# Fitting a nanobody to an acidic site on a dihydrolipoamide acyltransferase

How does a protein grip a surface where carboxylates, which are costly to pull out of water, lie beside exposed hydrophobic side chains? That is the problem at this site on the dihydrolipoamide acyltransferase component of the branched-chain alpha-keto acid dehydrogenase complex from Pseudonocardia. Every structure and binding outcome here is computed rather than measured.

Target: MSTDIVMPQLGLTMETGILTGWLVQEGATVAQDDPVAEISTDKVEHELVAPADGVITILRPADDEAELPVGTVLARLN

Starting nanobody: QVQLVESGGGLVQAGGSLRLSCAASGITRPIAIMAWYRQDPGKQRALVARIYESGITKYDDSVKGRFTISRDNAKNTVHLQMNSLKPEDTAVYYCNARLLGSSRDYWGQGTQVTVSS

Predicted complex (target, then binder):
């Protein structure tokens, strides 16, 4: 069973966010609620946590020039 | 044992410059984030500047254009170049780091910066 880690909607009007950094390495085993990445919007920096236990596959690099729509898959947990 | 040691603080006249340095030792994994915080008497520590392993930086609005954070991943060091210093920049500055795969923050002992008018 796999679980996607996506760009969350942090505010009612939020359309995009920026993935500023990964806090874990590719292939790491994580537990639910472990911090995995930092994202930012024009007002908010947010620590993204694992929604479940699993092994992470990172699908996008951190890039402060890439505005990613809400719902964009950033990583997968298997 | 991870340890962070700051240096480069001191007394400087307004308009002057200082360069803070922080060396990390005992590092067993790449450092995901290095940062500088400041603490005023009676207040909580506040973010001044942050740099991610990717090279992405973030700055508090009050220091944009005057301070530059940089890191040397080979030496596990972070620097804060502080230009156009003002008396309100006076504080204790702390180095902060988080390693990849860890939720634990590490902190230095702090270095005093004093800007005289």
């Amino acid at each position: 069973m796999s679980t996607d880690i996506v760009m969350p909607q942090l505010g009612l009007t939020m359309e995009t966010g920026i993935l500023t950094g990964w806090l874990v390495q590719e292939g790491a085993t994580v537990a639910q609620d472990d911090p995995v990445a930092e994202i930012s919007t024009d007002k908010v920096e947010h620590e993204l946590v694992a929604p479940a236990d699993g092994v992470i596959t990172i699908l996008r690099p951190a890039d402060d020039e890439a505005e990613l729509p809400v719902g964009t898959v950033l990583a997968r947990l298997n | 044992q991870v340890q962070l040691v700051e240096s480069g603080g001191g007394l400087v006249q307004a308009g002057g410059s200082l360069r803070l340095s922080c060396a990390a030792s005992g590092i067993t994994r790449p450092i995901a984030i290095m940062a500088w915080y400041r603490q005023d008497p009676g207040k909580q520590r506040a973010l001044v500047a942050r740099i991610y392993e990717s090279g992405i930086t973030k700055y508090d609005d009050s220091v944009k254009g005057r301070f530059t954070i940089s890191r040397d991943n080979a030496k596990n060091t972070v620097h804060l170049q502080m230009n156009s210093l003002k008396p309100e920049d006076t504080a204790v500055y702390y180095c902060n780091a988080r390693l990849l795969g860890s939720s634990r923050d590490y902190w230095g002992q702090g270095t005093q910066v004093t800007v005289s008018s």

Numbering runs sequentially along each chain, with no antibody scheme. Each step edits the reference, meaning the best binder so far, and is compared with it.

Step 1. Binder Ser103, in CDR3, rests against target Pro35. What's the verdict on S103R? Prediction: favourable, with improved binding. Arg103 keeps that contact and adds a salt bridge to target Asp34 and a hydrogen bond to the Asp33 backbone, while binder Ala32 meets target Leu23. Reaching this acidic loop probably helps, and S103R is carried forward.

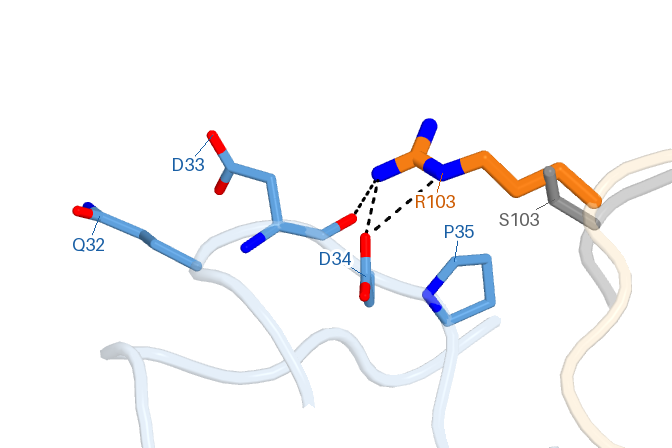
S103R, with the old side chain gray, the new one orange, and target Gln32, Asp33, Asp34 and Pro35 blue. Here and below, any dashes link polar atoms that lie close in one sampled model; the text counts only contacts that most of the models share.

Step 2. Binder Arg50 (CDR2) and Arg98 (CDR3) form salt bridges with target Glu38 and Glu47, respectively. What do R50K and R98S together do to affinity? Prediction: they lower it sharply. No reliable binding arrangement emerges. Serine cannot replace the bridge to Glu47, a plausible cost, but the two edits' effects cannot be separated here.

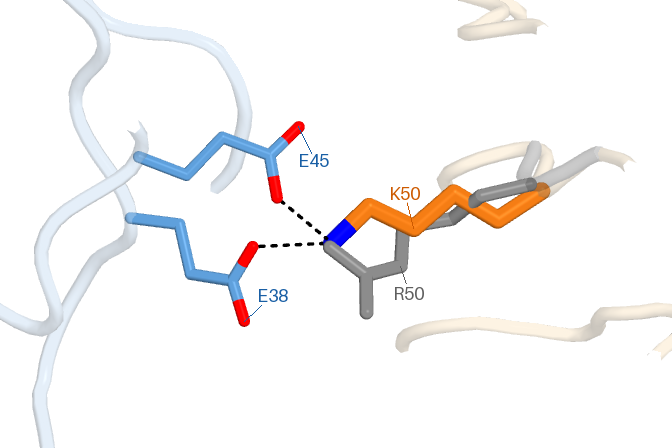
R50K beside target Glu38 and Glu45.

Step 3. Binder Arg103 engages target Asp33, Asp34 and Pro35. Does the R103H variant outperform the reference? Prediction: no, they perform alike. Histidine simply leans on Asp34, suggesting that reaching the loop matters more than the salt bridge. Arginine stays.

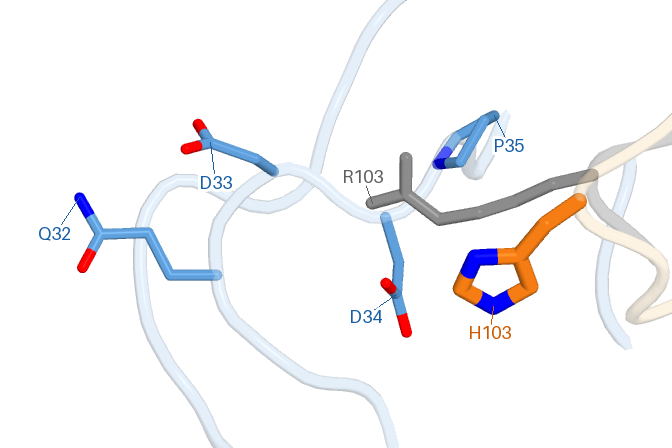
R103H beside target Asp33, Asp34 and Pro35.

Step 4. Binder Ile56, in CDR2, lies against target Thr20, Ala62, Asp63 and Asp64. Does I56N lose or gain affinity? Prediction: it loses a great deal. The binder can no longer be placed with confidence. Despite the nearby acids, this spot seems to need nonpolar packing that an amide supplies poorly.

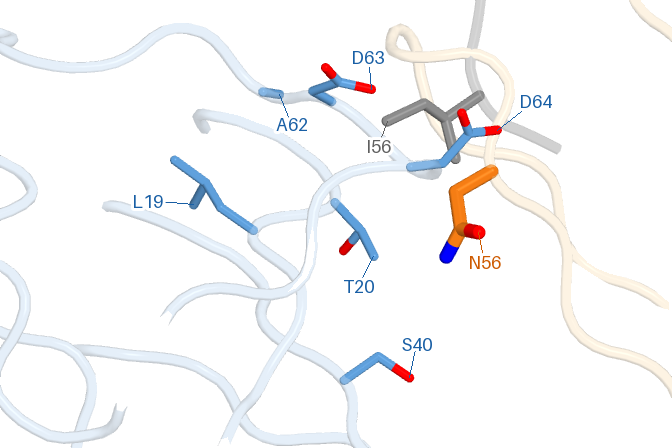
I56N among target Thr20, Ala62, Asp63 and Asp64.

Step 5. Binder Leu100, in CDR3, covers target Leu23, Val24 and Gln25. What's the verdict on L100W? Prediction: unfavourable, with weaker binding. The complex is too uncertain to read new contacts from, but the rigid indole may be too bulky here.

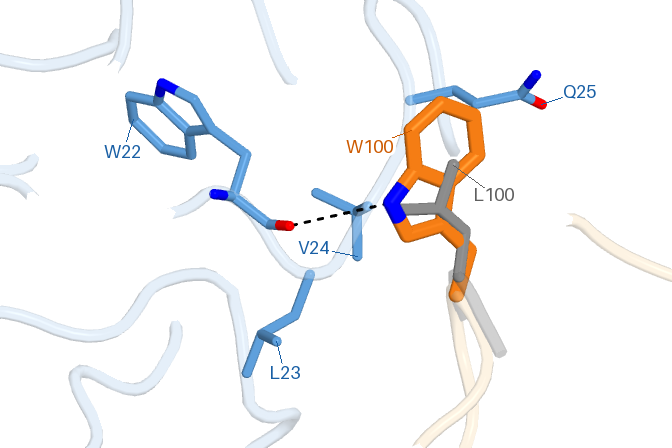
L100W beside target Trp22, Leu23, Val24 and Gln25.

Step 6. Binder Ile33, in CDR1, presses on target Leu23. What does I33T do to affinity? Prediction: it lowers it. Threonine only grazes Leu23, and being smaller and more polar, it probably shields that leucine less well.

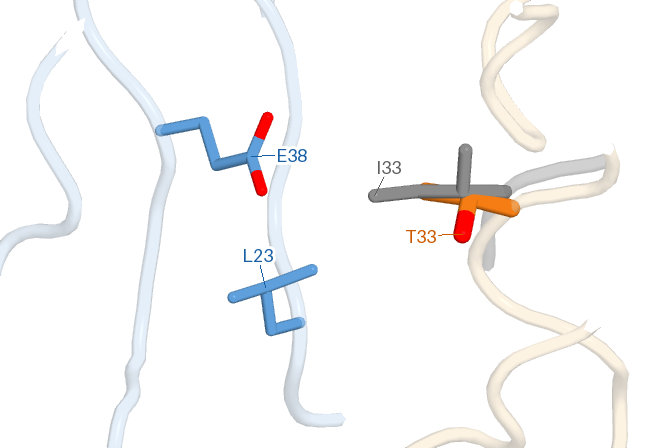
I33T near target Leu23 and Glu38.

Step 7. Binder Glu53, in CDR2, has no lasting contact with the target. Does E53F bind better than the reference? Prediction: no, far worse. No dependable docking is found, a result the contacts do not explain.

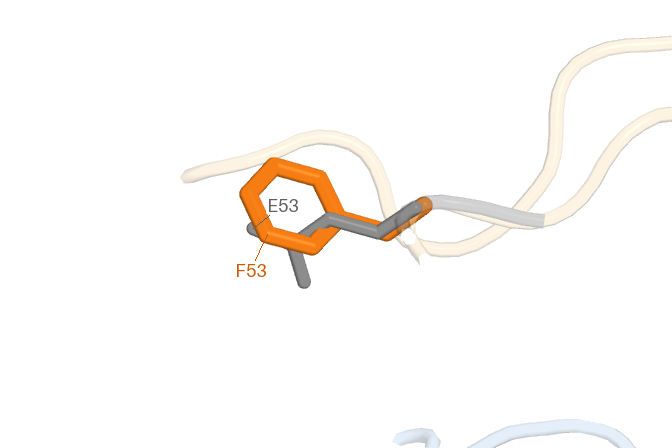
E53F, with no target residue close enough to draw.

Step 8. Binder Gly101, in CDR3, shares a backbone-to-backbone hydrogen bond with target Leu23. Would you expect G101P to lose or gain affinity? Prediction: it loses heavily. The binder's position becomes uncertain. Proline lacks an amide hydrogen and restricts the backbone, and either could disrupt that pairing.

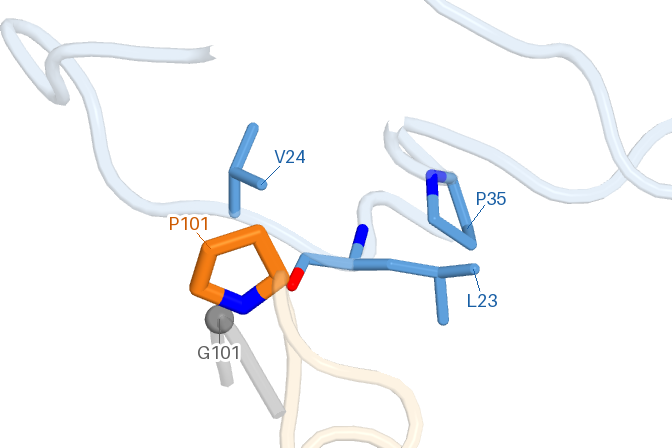
G101P laid onto the earlier design's pose, near target Leu23, Val24 and Pro35.

Step 9. Binder Tyr52, in CDR2, lies over target Thr20, Gly21 and Glu38 and hydrogen-bonds to that glutamate, while binder Arg103 holds the target's Asp33 to Pro35 loop. What's the verdict on Y52S with R103K? Prediction: very unfavourable, with much weaker binding. No convincing complex forms. Losing the ring is the more drastic chemical change, though neither edit is tested alone.

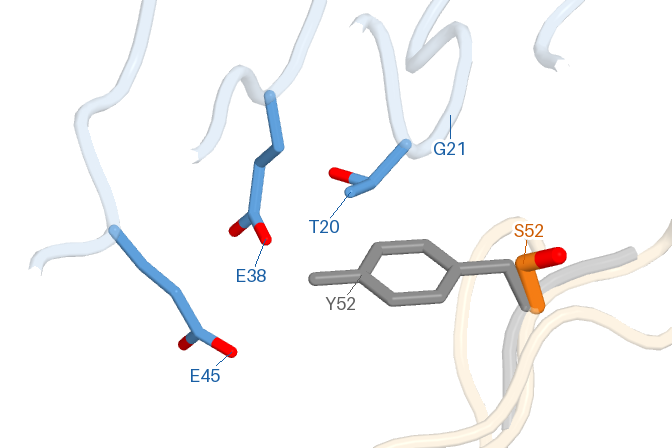
Y52S laid onto the earlier design's pose, near target Thr20, Gly21 and Glu38.

Step 10. Binder Leu99, in CDR3, only brushes target Leu23. What does L99N do to affinity? Prediction: it reduces it. Asn99 makes no persistent target contact. So small a change in contacts explains little, although leucine may help support the loop's shape.

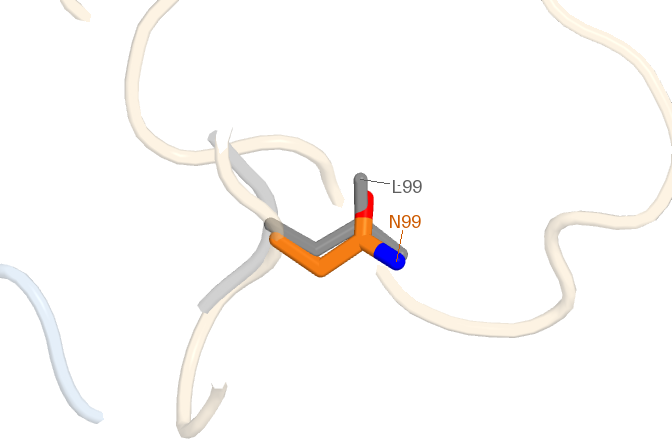
L99N, with no target residue near enough to show.

Step 11. Binder Ala32, in CDR1, touches target Leu23, and binder Tyr52 engages target Thr20, Gly21 and Glu38. Does A32L with Y52N outperform the reference? Prediction: no, it falls far short. The binder finds no trustworthy placement. Crowding at position 32, loss of the ring at 52, or both could be responsible.

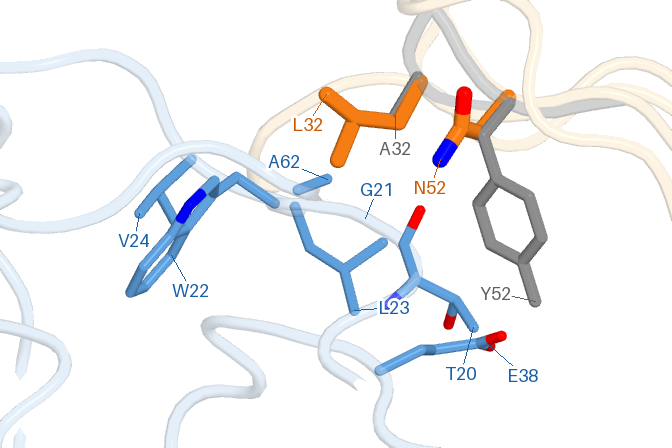
Y52N and A32L laid onto the earlier design's pose, near target Thr20, Gly21, Leu23 and Glu38.

Step 12. Binder Leu100 sits along target Leu23, Val24 and Gln25. Does L100M lose or gain affinity? Prediction: it gains a great deal. Methionine keeps those neighbours and reaches target Trp22, while binder Pro30 meets target Gln25. A flexible, unbranched, nonpolar chain probably follows this surface more closely. L100M joins the reference.

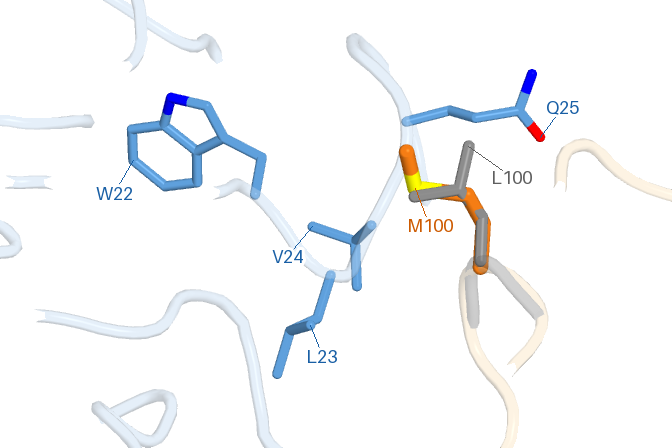
L100M beside target Trp22, Leu23, Val24 and Gln25.

Step 13. Binder Arg50 pairs with target Glu38, and binder Gly101 bonds to the backbone of target Leu23. What's the verdict on R50K with G101N? Prediction: favourable, with stronger binding. Lys50 bridges both Glu38 and Glu45 of the target, while Asn101 preserves the backbone bond and touches target Val24. Either edit could supply the gain, and both are carried forward. Lysine's acceptance here also casts suspicion on R98S in step 2.

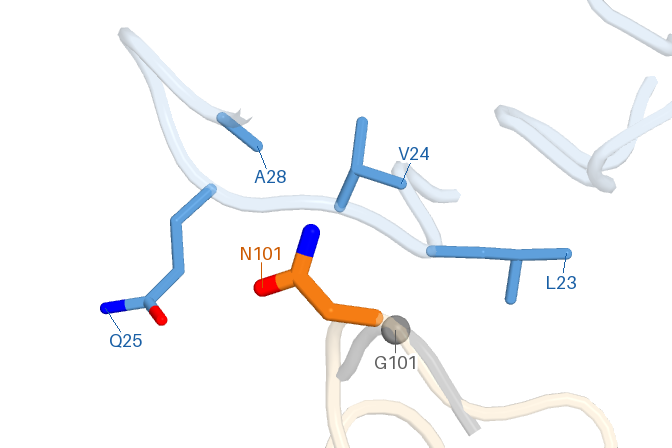
G101N beside target Leu23, Val24, Gln25 and Ala28.

Step 14. Binder Lys50 bridges target Glu38 and Glu45, and binder Met100 spans target Trp22 to Gln25. What do K50H and M100Q do to affinity? Prediction: they lower it steeply. His50 loses both bridges and scarcely reaches Glu45, while Gln100 retains the old neighbours except Trp22. Lost charge at one site and added polarity at the other may both contribute.

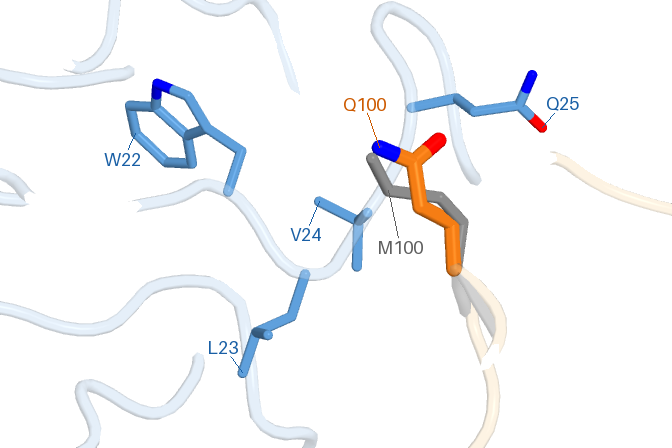
M100Q beside target Trp22, Leu23, Val24 and Gln25.

Step 15. Binder Arg104, in CDR3, has no stable partner on the target. Does R104E outperform the reference? Prediction: no, they bind about equally. Glutamate finds no partner either, which may be why reversing the charge is tolerated. Binder Met100 loses touch with target Trp22 at no evident cost. Arg104 stays.

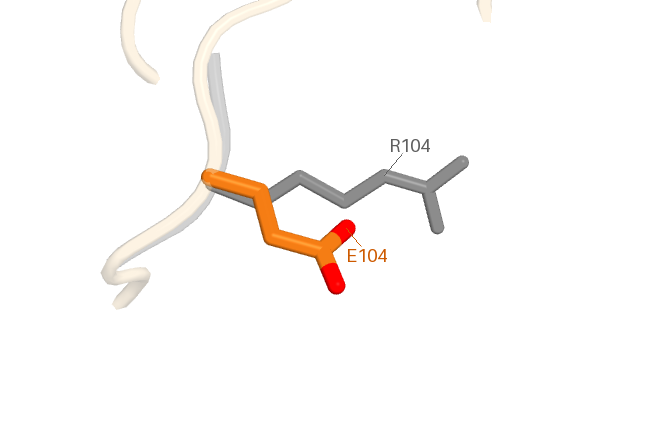
R104E, with no target residue within drawing range.

Step 16. Binder Glu53 still makes no consistent target contact. Can you say whether E53D loses or gains affinity? Prediction: neither, so Glu53 stays. Aspartate also sits free of the target and, unlike phenylalanine, preserves a charge and polarity that may matter here. Binder Met100 again parts from target Trp22, so that contact alone is unlikely to explain methionine's advantage.

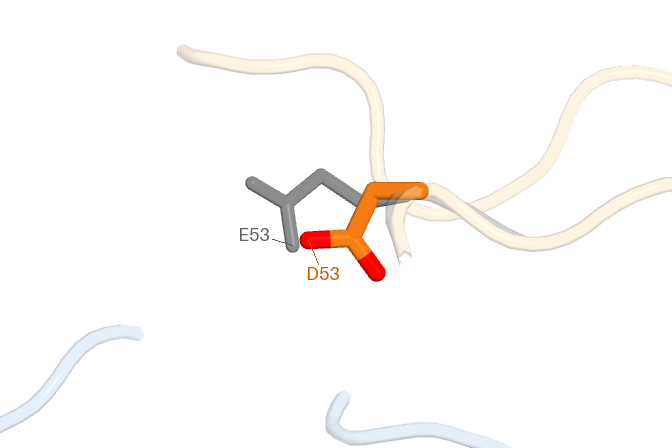
E53D, with no target residue close enough to appear.

Step 17. Binder Thr57, in CDR2, has no regular contact with the target. What's the verdict on T57A? Prediction: neutral, with binding essentially unchanged. Alanine has none either, so this side chain seems to contribute little. The reference keeps threonine.

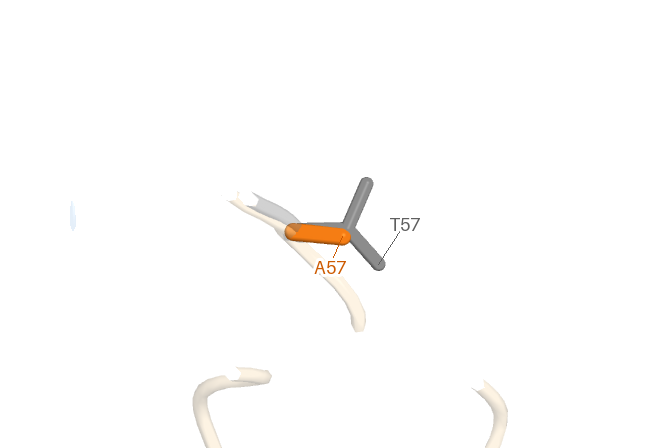
T57A, with no target residue near enough to draw.

Step 18. Binder Tyr52 covers target Thr20, Gly21 and Glu38, now hydrogen-bonding to both Thr20 and Glu38. What does Y52P do to affinity? Prediction: it lowers it greatly. Proline merely skims Thr20. Binder Lys58 trades its hydrogen bond to target Ser40 for contact with Glu45, binder Ser54 bonds to the target's Thr20 backbone, and binder Met100 leaves target Trp22. This lone edit supports a need for tyrosine's ring and hydroxyl, though proline may also distort CDR2.

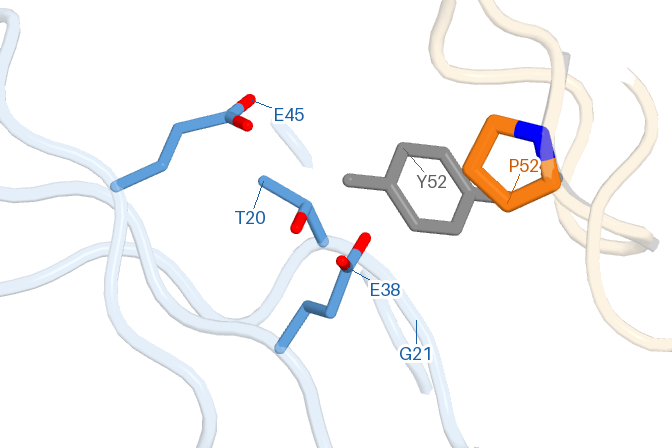
Y52P beside target Thr20, Gly21, Glu38 and Glu45.

Step 19. Binder Met100 lies across target Trp22, Leu23, Val24 and Gln25. Does M100H outperform the reference? Prediction: no, it underperforms. Histidine loses Trp22, keeps the others and hydrogen-bonds to the backbones of Leu23 and Val24. Those bonds apparently fail to make up for methionine's pliable, nonpolar fit.

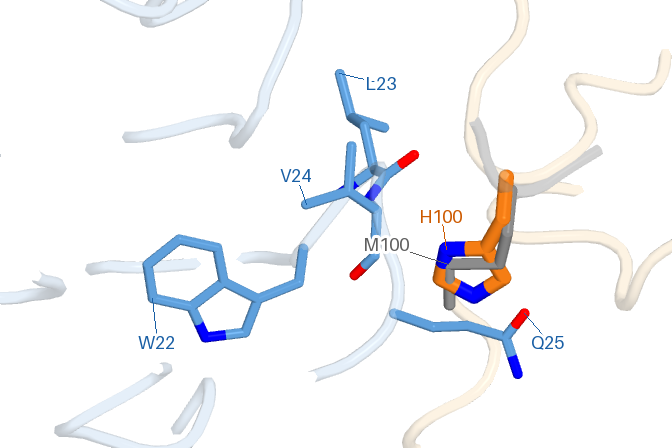
M100H beside target Trp22, Leu23, Val24 and Gln25.

The best design overall is the reference from step 13. It carries R50K, L100M, G101N and S103R, has a confidently modelled interface, and is predicted to bind far better than the starting nanobody.

Final nanobody: QVQLVESGGGLVQAGGSLRLSCAASGITRPIAIMAWYRQDPGKQRALVAKIYESGITKYDDSVKGRFTISRDNAKNTVHLQMNSLKPEDTAVYYCNARLMNSRRDYWGQGTQVTVSS

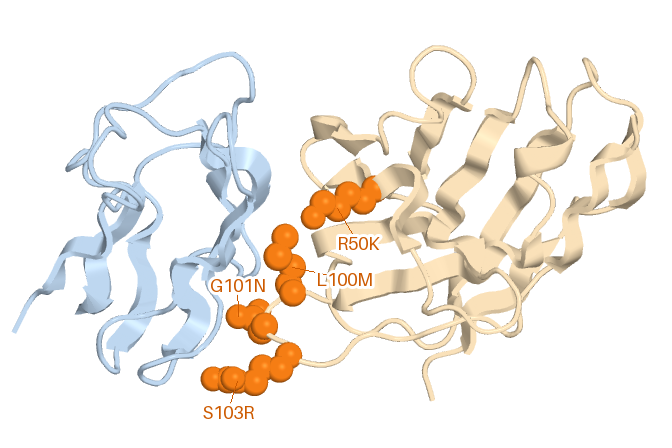
The whole final complex, with the target pale blue, the binder pale orange and side chains that differ from the start as orange spheres.

So what does this target want? Along its stretch from Trp22 to Gln25, the predictions favour close nonpolar packing from the binder: flexible methionine at 100 and isoleucine at 33, with Pro30 and Ala32 alongside. Binder position 101 should preserve the backbone bond to target Leu23, as glycine and asparagine do. Around target Thr20, they favour the binder's aromatic, hydrogen-bonding Tyr52 and aliphatic Ile56.

For the acids, the favoured design places lysine at 50 against target Glu38 and Glu45, arginine at 98 against target Glu47, and arginine at 103 against target Asp34, where histidine does about as well. Placement appears to matter more than net charge.

The predictions argue against bulky or polar replacements at binder position 100, small polar ones at 33 and 56, and proline at 52 or 101. They also urge care where contacts are sparse: the edits at 57 and 104 are tolerated, but position 53 fares better kept acidic and position 99 kept as leucine.